A site that mixes charged side chains, exposed backbone and hydrophobic patches asks a binder to repay the cost of stripping water from polar groups while fitting closely against oily ones. Here that site belongs to the E3 ubiquitin-protein ligase RNF180-like from Proctotrupomorpha, and the binder is a nanobody. All structures and outcomes below are computed predictions, plausible but untested by experiment.

Target sequence: MPAKITEIKCKRCRNLLFTEEVSPSLTAHGQVIGAGARNTKCNSDVQEDCLYLAEDNMPDWIHEVVDRENWIRGKLYCPLCHARIGSFDFVSPKKCNCGEYVPPPIRITYSKVDTPHR

Starting nanobody: DVQLVESGGGLVQPGGSLRLSCAASGFTFSRYDMGWFRQAPGKEREFIGTIDYSGGRTWYAVSEKGRFTISRDNSKNTLYLQMNSLRPEDTAVYYCARHSFYINGKDRPYWGQGTLVTVSS

A model of the two together, with the target as the first chain:
């Protein structure tokens, strides 16, 4: 079977936000979601209803917002309908409750997007 | 190169109907999901609805309340918005929009120039 492109779309307007082939969706511990790898050691890693993106692979439209906010912190909105979809924080990210992990800096709220991971 | 040209706006009485068209060129229309938005004076642009690339599925803003219908004709590269039971608060500039078509993350949404709809006695 050919590999499938996994699309993440805005829940309000269905605008395509990114694909996982370019911008892998990550857990709070930086592991690729849906690849079979799971971090089961930190149950308090429940950053409930969020997926994460690394700065190295962020979609260009997110990179533009991050640049505009000087790589500090900010909110993310759908570039088409302006629905709130997430946030980013490069300077004061919360650690996992176990204290060992800092999640990737870009957060996408599951309830604001359509994704196969829920 | 990409063009979206809305038409069909004008003055209409409350309770009336109007059909807007959006002529698309400069891209493969049948590959793109499309949307309608509007912007009333002094307000932010408001989402109306989306139709998928094939025309088989539509999504509408909750506030639309069933008065508006989006359709498309891929053979004519045209998107439509049928508006019924028009009210003065529907007065706005109406925009069609092309969604991103994502192969490598470089495609961006594109907006038309807009067409004015005025609902007034």
């Amino acid at each position: 079977m050919p590999a499938k492109i996994t699309e993440i779309k805005c829940k309000r307007c269905r605008n395509l936000l990114f694909t996982e082939e370019v911008s892998p969706s990550l857990t709070a511990h930086g592991q690729v979601i849906g690849a079979g790898a799971r971090n089961t050691k930190c149950n308090s890693d429940v950053q409930e209803d969020c997926l994460y993106l690394a700065e190295d692979n962020m979609p260009d439209w997110i990179h533009e917002v991050v640049d505009r906010e000087n790589w500090i912190r900010g909110k993310l909105y759908c570039p088409l309908c302006h629905a709130r979809i997430g946030s980013f924080d490069f300077v004061s990210p919360k650690k996992c409750n176990c204290g060992e992990y800092v999640p990737p800096p870009i957060r996408i709220t599951y309830s604001k997007v359509d994704t196969p991971h829920r | 190169d990409v063009q979206l040209v809305e038409s069909g706006g004008g003055l209409v009485q409350p309770g009336g109907s109007l059909r807007l068209s959006c002529a698309a060129s400069g891209f493969t229309f049948s590959r793109y999901d499309m949307g309608w938005f509007r912007q009333a004076p002094g307000k932010e642009r408001e989402f109306i609805g989306t139709i998928d690339y094939s025309g088989g599925r539509t999504w509408y803003a909750v506030s639309e309340k069933g008065r508006f219908t989006i359709s498309r004709d891929n053979s004519k590269n045209t998107l439509y918005l049928q508006m019924n039971s028009l009210r003065p608060e529907d007065t706005a500039v109406y925009y069609c929009a092309r969604h991103s078509f994502y192969i490598n993350g470089k495609d961006r949404p594109y907006w038309g120039q807009g067409t004015l709809v005025t609902v007034s006695s």

Numbering is sequential along each chain and follows no antibody scheme. Each variant is made from, and compared with, the working design, initially the starting nanobody.

## Phe101Tyr/Tyr102Trp

In CDR3, Phe101 and Tyr102 graze target Leu16, and Tyr102 also brushes Val22. What do larger rings do?

Predicted affinity is essentially unchanged, and the working design stays. Trp102 rests against target Ile5 and Glu7, while Tyr101 remains peripheral, so added contact need not bring a gain.

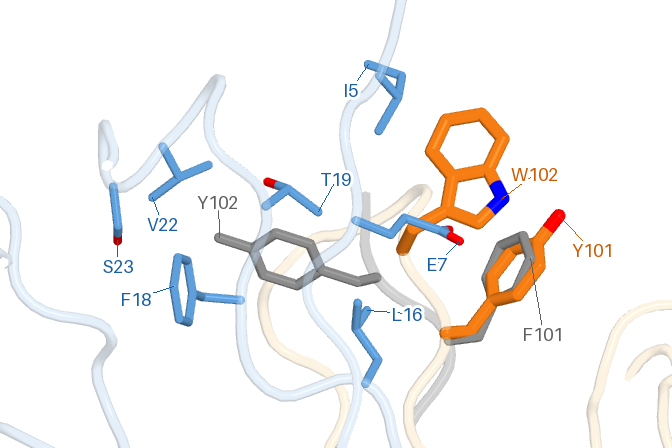
Phe101Tyr/Tyr102Trp near target Ile5, Glu7 and Leu16, with old side chains gray, new ones orange and target residues blue. Throughout, dashed lines are the polar contacts of just the one model drawn; some don't hold up in repeat predictions, and the text doesn't count them.

## Arg108Lys/Pro109Ala

In CDR3, Arg108 forms a salt bridge with target Glu64 and leans on Trp61, while Pro109 meets target Leu80. Can lysine and alanine stand in?

The modelled interaction gets weaker, and the pair is dropped. No reliable pose emerges to show which mutation is responsible.

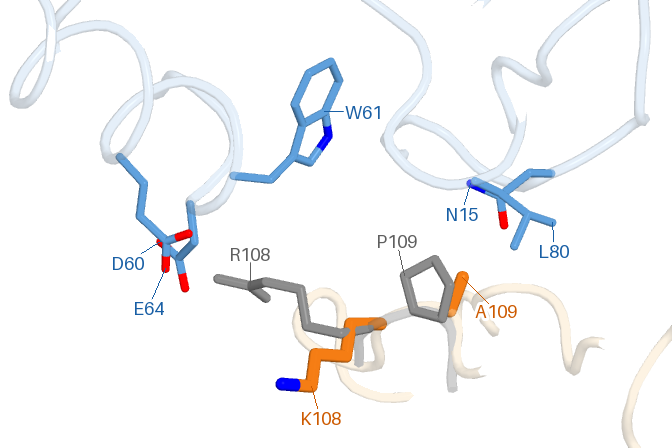
Arg108Lys/Pro109Ala beside target Trp61, Glu64 and Leu80.

## Ser100Leu/Tyr102Ile

Ser100 in CDR3 hydrogen-bonds to target Asn15 through both backbone and side chain, and Tyr102 skims target Leu16 and Val22. How do branched hydrocarbons fare?

Predicted affinity decreases sharply. The binder cannot be placed with confidence; leucine may sacrifice the hydroxyl's bond without fitting in its place.

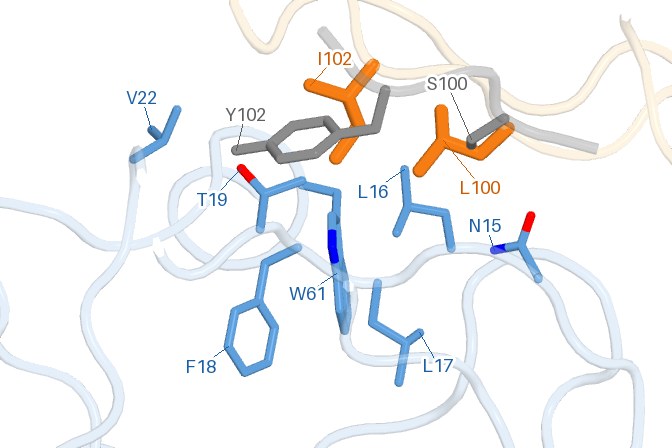
Ser100Leu/Tyr102Ile near target Asn15, Leu16 and Val22.

## Ser100Met/Ile103Gly

Ser100 bonds to target Asn15, and Ile103 in CDR3 just reaches target Val22. What happens with methionine and glycine?

This is a better predicted binder and becomes the working design. Met100 keeps the backbone bond and lies against target Asn15 and Pro79, while the Gly103 backbone hydrogen-bonds to target Thr19. Flexible packing and a freer loop could both contribute.

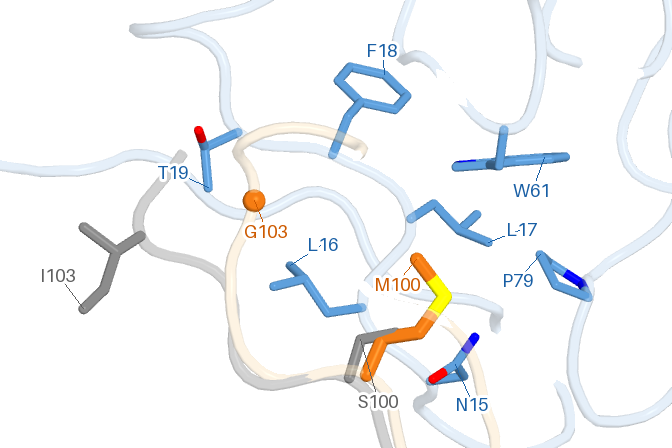
Ser100Met/Ile103Gly with target Asn15, Thr19 and Pro79.

## His99Thr

His99 in CDR3 sits against target Arg14, Asn15 and Leu80. Will threonine serve?

The modelled interaction gets much weaker, with no dependable pose. A short, branched side chain probably cannot cover the surface that the flat ring spans.

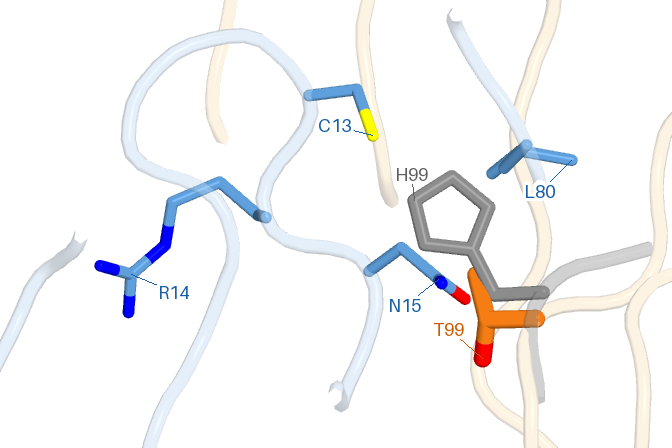
His99Thr among target Arg14, Asn15 and Leu80.

## Asp33Tyr/Gly103Lys

Asp33 in CDR1, salt-bridged to target Lys9 at the start, now only brushes it and Arg14. Gly103 bonds to target Thr19. What follows from enlarging both?

Predicted affinity decreases. Tyr33 hydrogen-bonds to target Lys9 and contacts Arg14, and Tyr102 settles against target Leu16, Phe18 and Pro59. Lys103, however, loses the backbone bond. That loss, or removing an acid near two basic residues, may outweigh the gains.

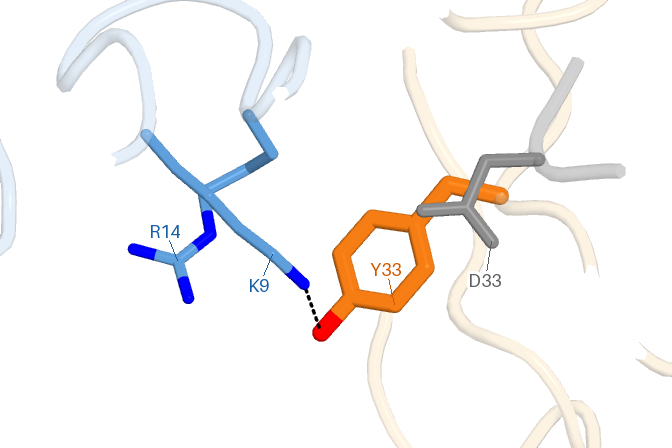
Asp33Tyr beside target Lys9 and Arg14.

## His99Leu/Gly105Phe

His99 contacts target Arg14, Asn15 and Leu80, and Gly105 in CDR3 bonds backbone to backbone with target Trp61. Do hydrophobic replacements suit them?

The variant is a far poorer predicted binder. Its pose is uncertain, though losing histidine could be enough to explain the result.

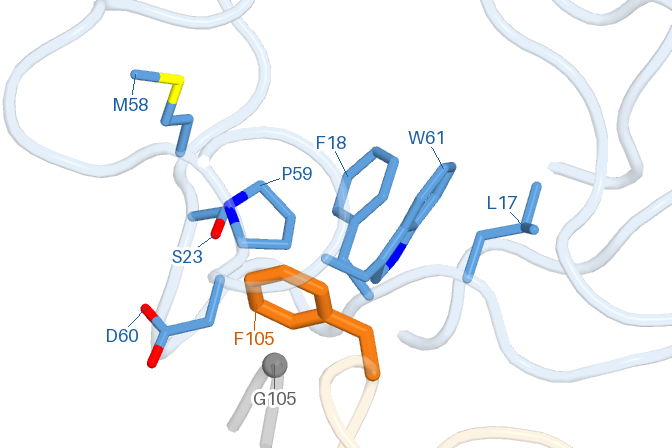
Gly105Phe, laid onto the earlier design's pose, near target Asp60 and Trp61.

## Phe101Lys/Pro109Gly

Phe101 grazes target Leu16, while Pro109 nestles against target Pro79 and Leu80. What do lysine and glycine bring?

Predicted affinity decreases steeply. Lys101 stays marginal and Gly109 scarcely reaches target Leu80, which suggests that proline's packing and rigidity are missed.

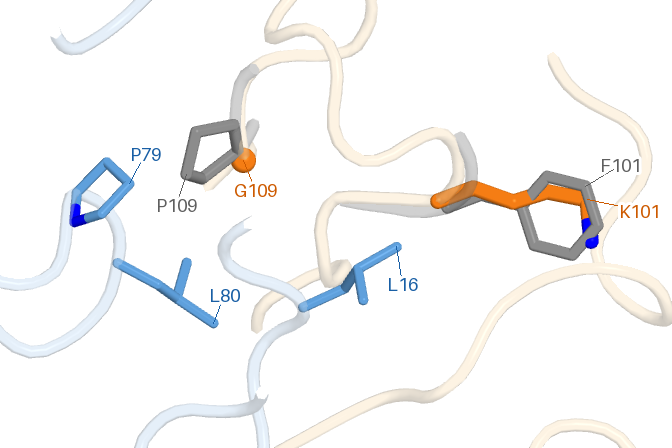
Phe101Lys/Pro109Gly with target Leu16, Pro79 and Leu80.

## His99Ser/Phe101Ala

His99 spans target Arg14, Asn15 and Leu80, and Phe101 skims target Leu16. What if both shrink?

The modelled interaction gets weaker. Ser99 keeps only faint contact with target Asn15 and Leu80, the likelier cause, since position 101 remains peripheral.

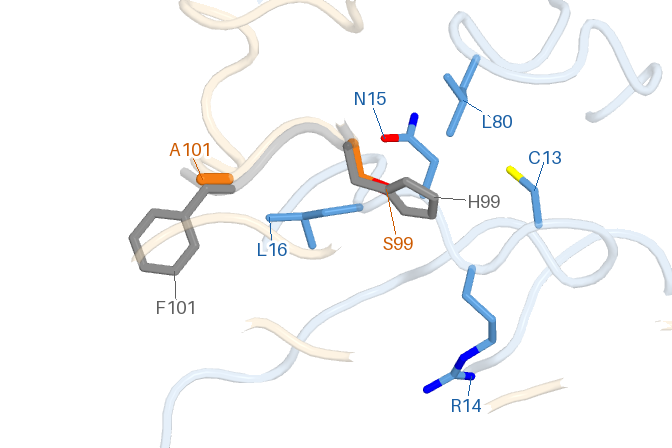
His99Ser/Phe101Ala near target Asn15, Leu16 and Leu80.

## Met100Phe/Gly105Leu

Met100 lies against target Asn15 and Pro79, and Gly105 bonds to target Trp61. How is extra bulk received?

A much poorer predicted binder results, without a trustworthy pose. The rigid ring may fit badly, or leucine may disturb the loop.

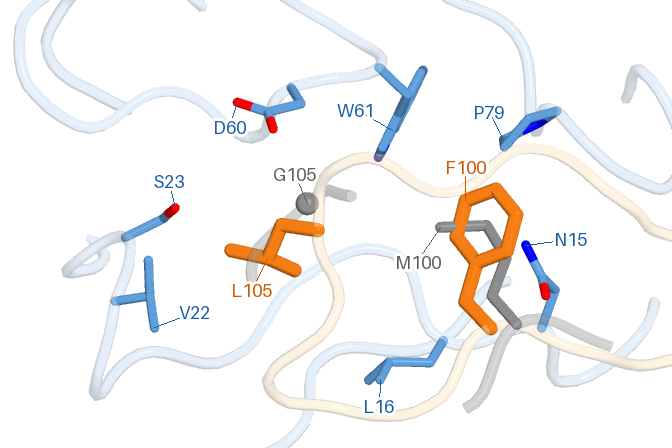
Met100Phe/Gly105Leu with target Asn15, Trp61 and Pro79.

## Thr50Ile/Pro109Val

Thr50 in CDR2 hydrogen-bonds to the backbone of target Cys13, and Pro109 meets target Pro79 and Leu80. Can isoleucine and valine take over?

Predicted affinity decreases greatly, and the pose is unresolved. Isoleucine lacks the hydroxyl and valine lacks the ring; either loss could matter.

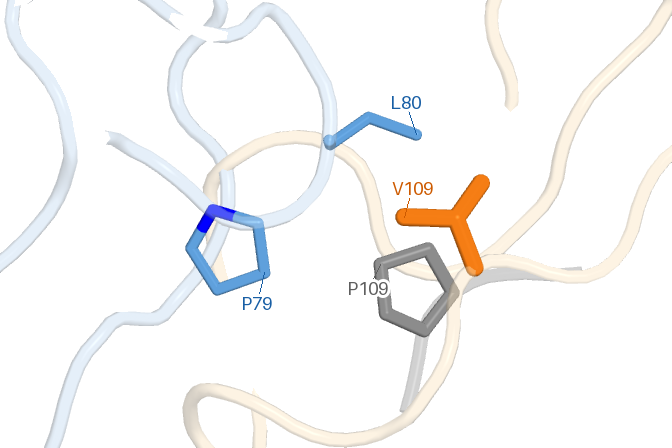
Pro109Val, laid onto the earlier design's pose, beside target Pro79 and Leu80.

## Tyr102Asn

Tyr102 only brushes target Leu16. What does a small amide do here?

The modelled interaction gets stronger, and the mutation is carried forward. Asn102 lightly touches target Leu16 and Phe18, while the Gly105 backbone gains a hydrogen bond to target Asp60. The benefit may be indirect, through a resettled loop.

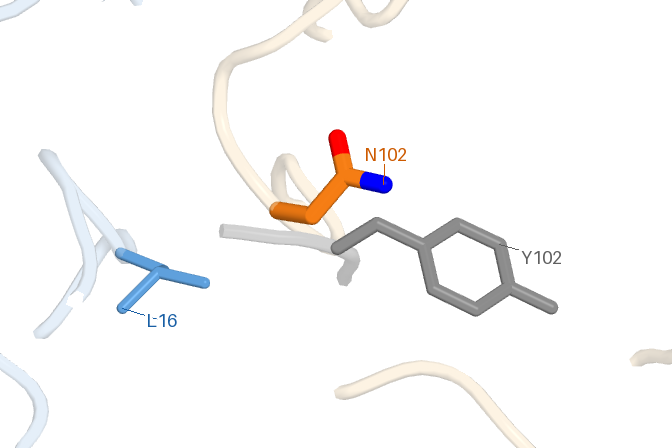
Tyr102Asn beside target Leu16.

## His99Asn/Asn104Asp

His99 rests on target Arg14, Asn15 and Leu80, and Asn104 in CDR3 bonds to the backbone of target Asp60. Are these polar exchanges tolerated?

This is a far poorer predicted binder. Asn99 no longer reaches target Arg14, and positions 104 and 105 both lose their bonds to target Asp60, whose charge may repel the new aspartate.

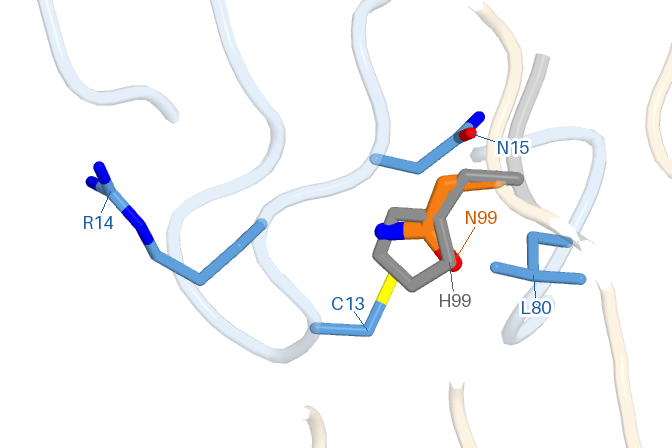
His99Asn among target Arg14, Asn15 and Leu80.

## Phe101Ser/Gly105Pro

Phe101 grazes target Leu16, and the Gly105 backbone bonds to target Asp60. What comes of serine and proline?

Predicted affinity increases, and both mutations join the working design. Neither new residue makes much contact, but Asn102 now hydrogen-bonds to target Glu7, and Lys106 forms a salt bridge with target Asp60. Proline may stiffen the loop favorably, although serine could share the credit.

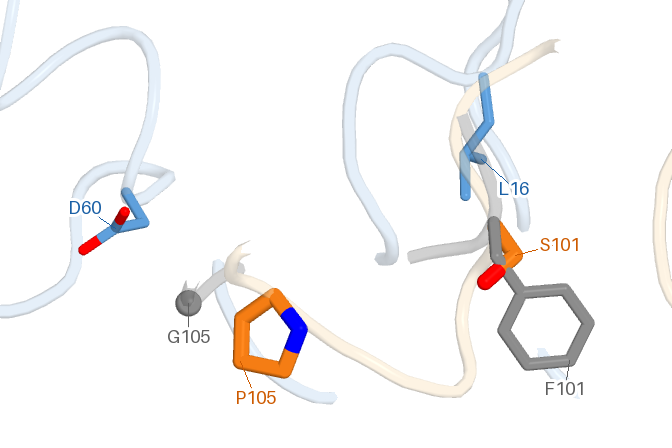
Phe101Ser/Gly105Pro near target Leu16 and Asp60.

## Trp59Gln/Pro105Arg

Trp59 in CDR2 lies against target Arg14, and Pro105 skims target Asp60. How do glutamine and arginine compare?

The modelled interaction gets far weaker. Gln59 hydrogen-bonds to target Arg14, but Thr50 loses its bond to target Cys13, and Lys106 its salt bridge. Arg105 hardly engages. Both loops may have shifted.

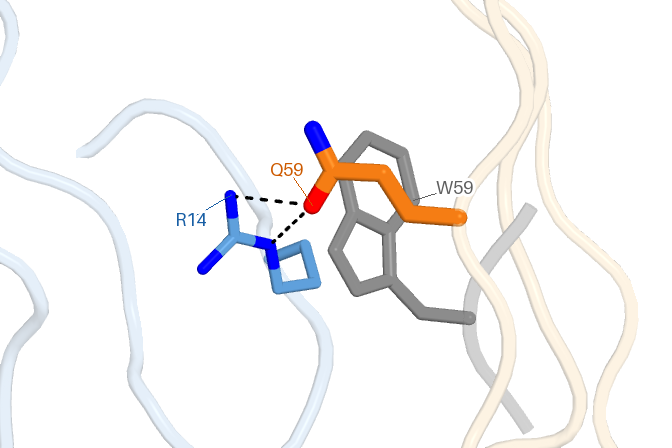
Trp59Gln beside target Arg14.

## Lys106Tyr/Arg108Lys

Lys106 in CDR3 pairs with target Asp60, while Arg108 bridges target Asp60 and Glu64 and leans on Trp61. What do tyrosine and lysine offer?

The variant is a poorer predicted binder. Tyr106 only grazes target Asp60, Lys108 finds no lasting partner, and Asn102 trades its bond to target Glu7 for contact with Thr19. The lost salt bridges are the likely cost.

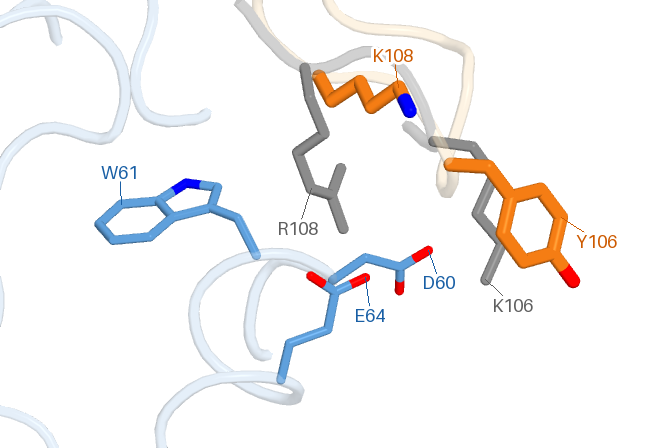
Lys106Tyr/Arg108Lys facing target Asp60, Trp61 and Glu64.

## Arg108Lys

With Arg108 engaging target Asp60, Trp61 and Glu64, what does lysine alone do?

Predicted affinity decreases sharply. Lys108 keeps the charge but holds no stable contact, probably because it lacks the broad guanidinium group that spans two acids. The contacts do not explain why the preceding double mutation costs less.

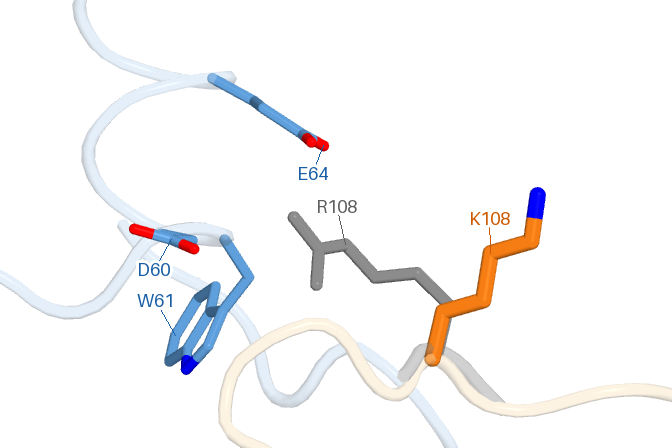
Arg108Lys facing target Asp60, Trp61 and Glu64.

## Trp59Tyr/Pro109Leu

Trp59 covers target Arg14, and Pro109 meets target Pro79 and Leu80. Will another aromatic and another hydrophobic residue do?

The modelled interaction gets much weaker, leaving no reliable pose. Exact shape may matter at either position.

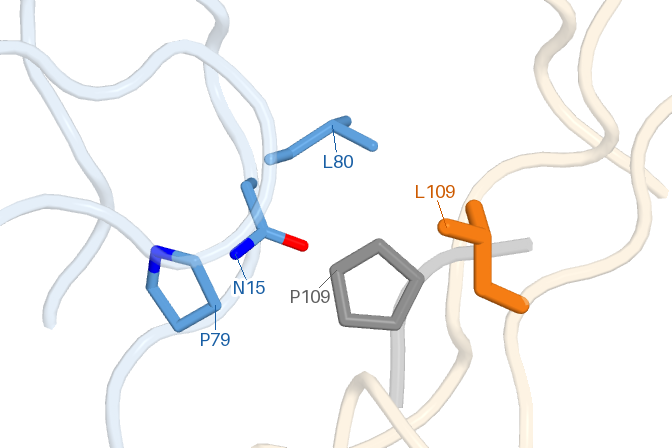
Pro109Leu near target Asn15, Pro79 and Leu80.

## Met100Ser

Met100 now contacts target Asn15, Trp61 and Pro79. What if serine returns?

A far poorer predicted binder results. Ser100 regains its side-chain bond to target Asn15 but gives up the packing. Arg108 loses its bridge to target Asp60, and Gly103 replaces Asn102 in bonding to target Glu7. Methionine appears both to cover surface and to position the loop.

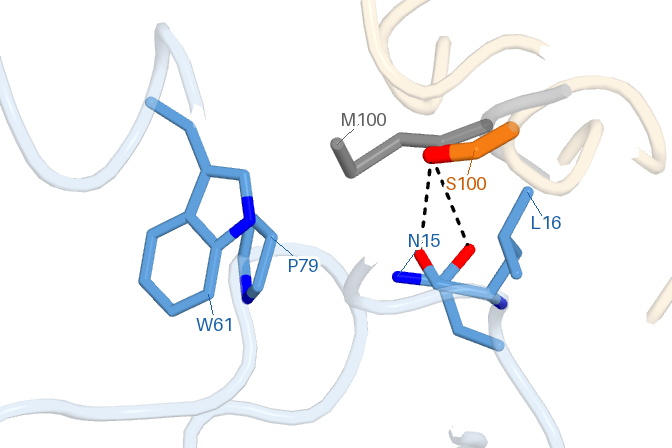
Met100Ser among target Asn15, Trp61 and Pro79.

## What this target wants

The best design overall carries Ser100Met/Phe101Ser/Tyr102Asn/Ile103Gly/Gly105Pro. It is a far better predicted binder than the start, with a confidently modelled interface.

Final sequence: DVQLVESGGGLVQPGGSLRLSCAASGFTFSRYDMGWFRQAPGKEREFIGTIDYSGGRTWYAVSEKGRFTISRDNSKNTLYLQMNSLRPEDTAVYYCARHMSNGNPKDRPYWGQGTLVTVSS

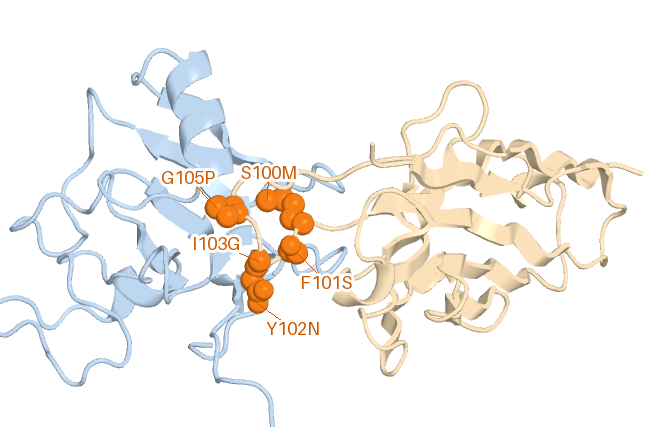
The final complex, with the target pale blue, the binder pale orange and side chains that differ from the start as orange spheres.

The predictions most clearly favor three binder residues, each tested alone: the ring of His99 against target Asn15 and Leu80, flexible, hydrophobic Met100 against target Asn15, Trp61 and Pro79, and Arg108 across Asp60 and Glu64 of the target's helix.

Paired mutations give less direct support to Pro109 on target Pro79 and Leu80, the Thr50 hydroxyl on target Cys13, aromatic Trp59 on target Arg14, and acidic Asp33 opposite target Lys9. Lys106 adds a salt bridge to target Asp60. The framework residues Phe37, Phe47 and Trp111, never varied, supply aromatic packing against the target's loops.

Between binder positions 101 and 105, the predictions favor small polar residues, glycine and proline, apparently for the loop shape they allow. They disfavor replacing His99 or Pro109, shortening Met100 to serine, swapping Arg108 for lysine, and adding contacts at the expense of existing hydrogen bonds and salt bridges.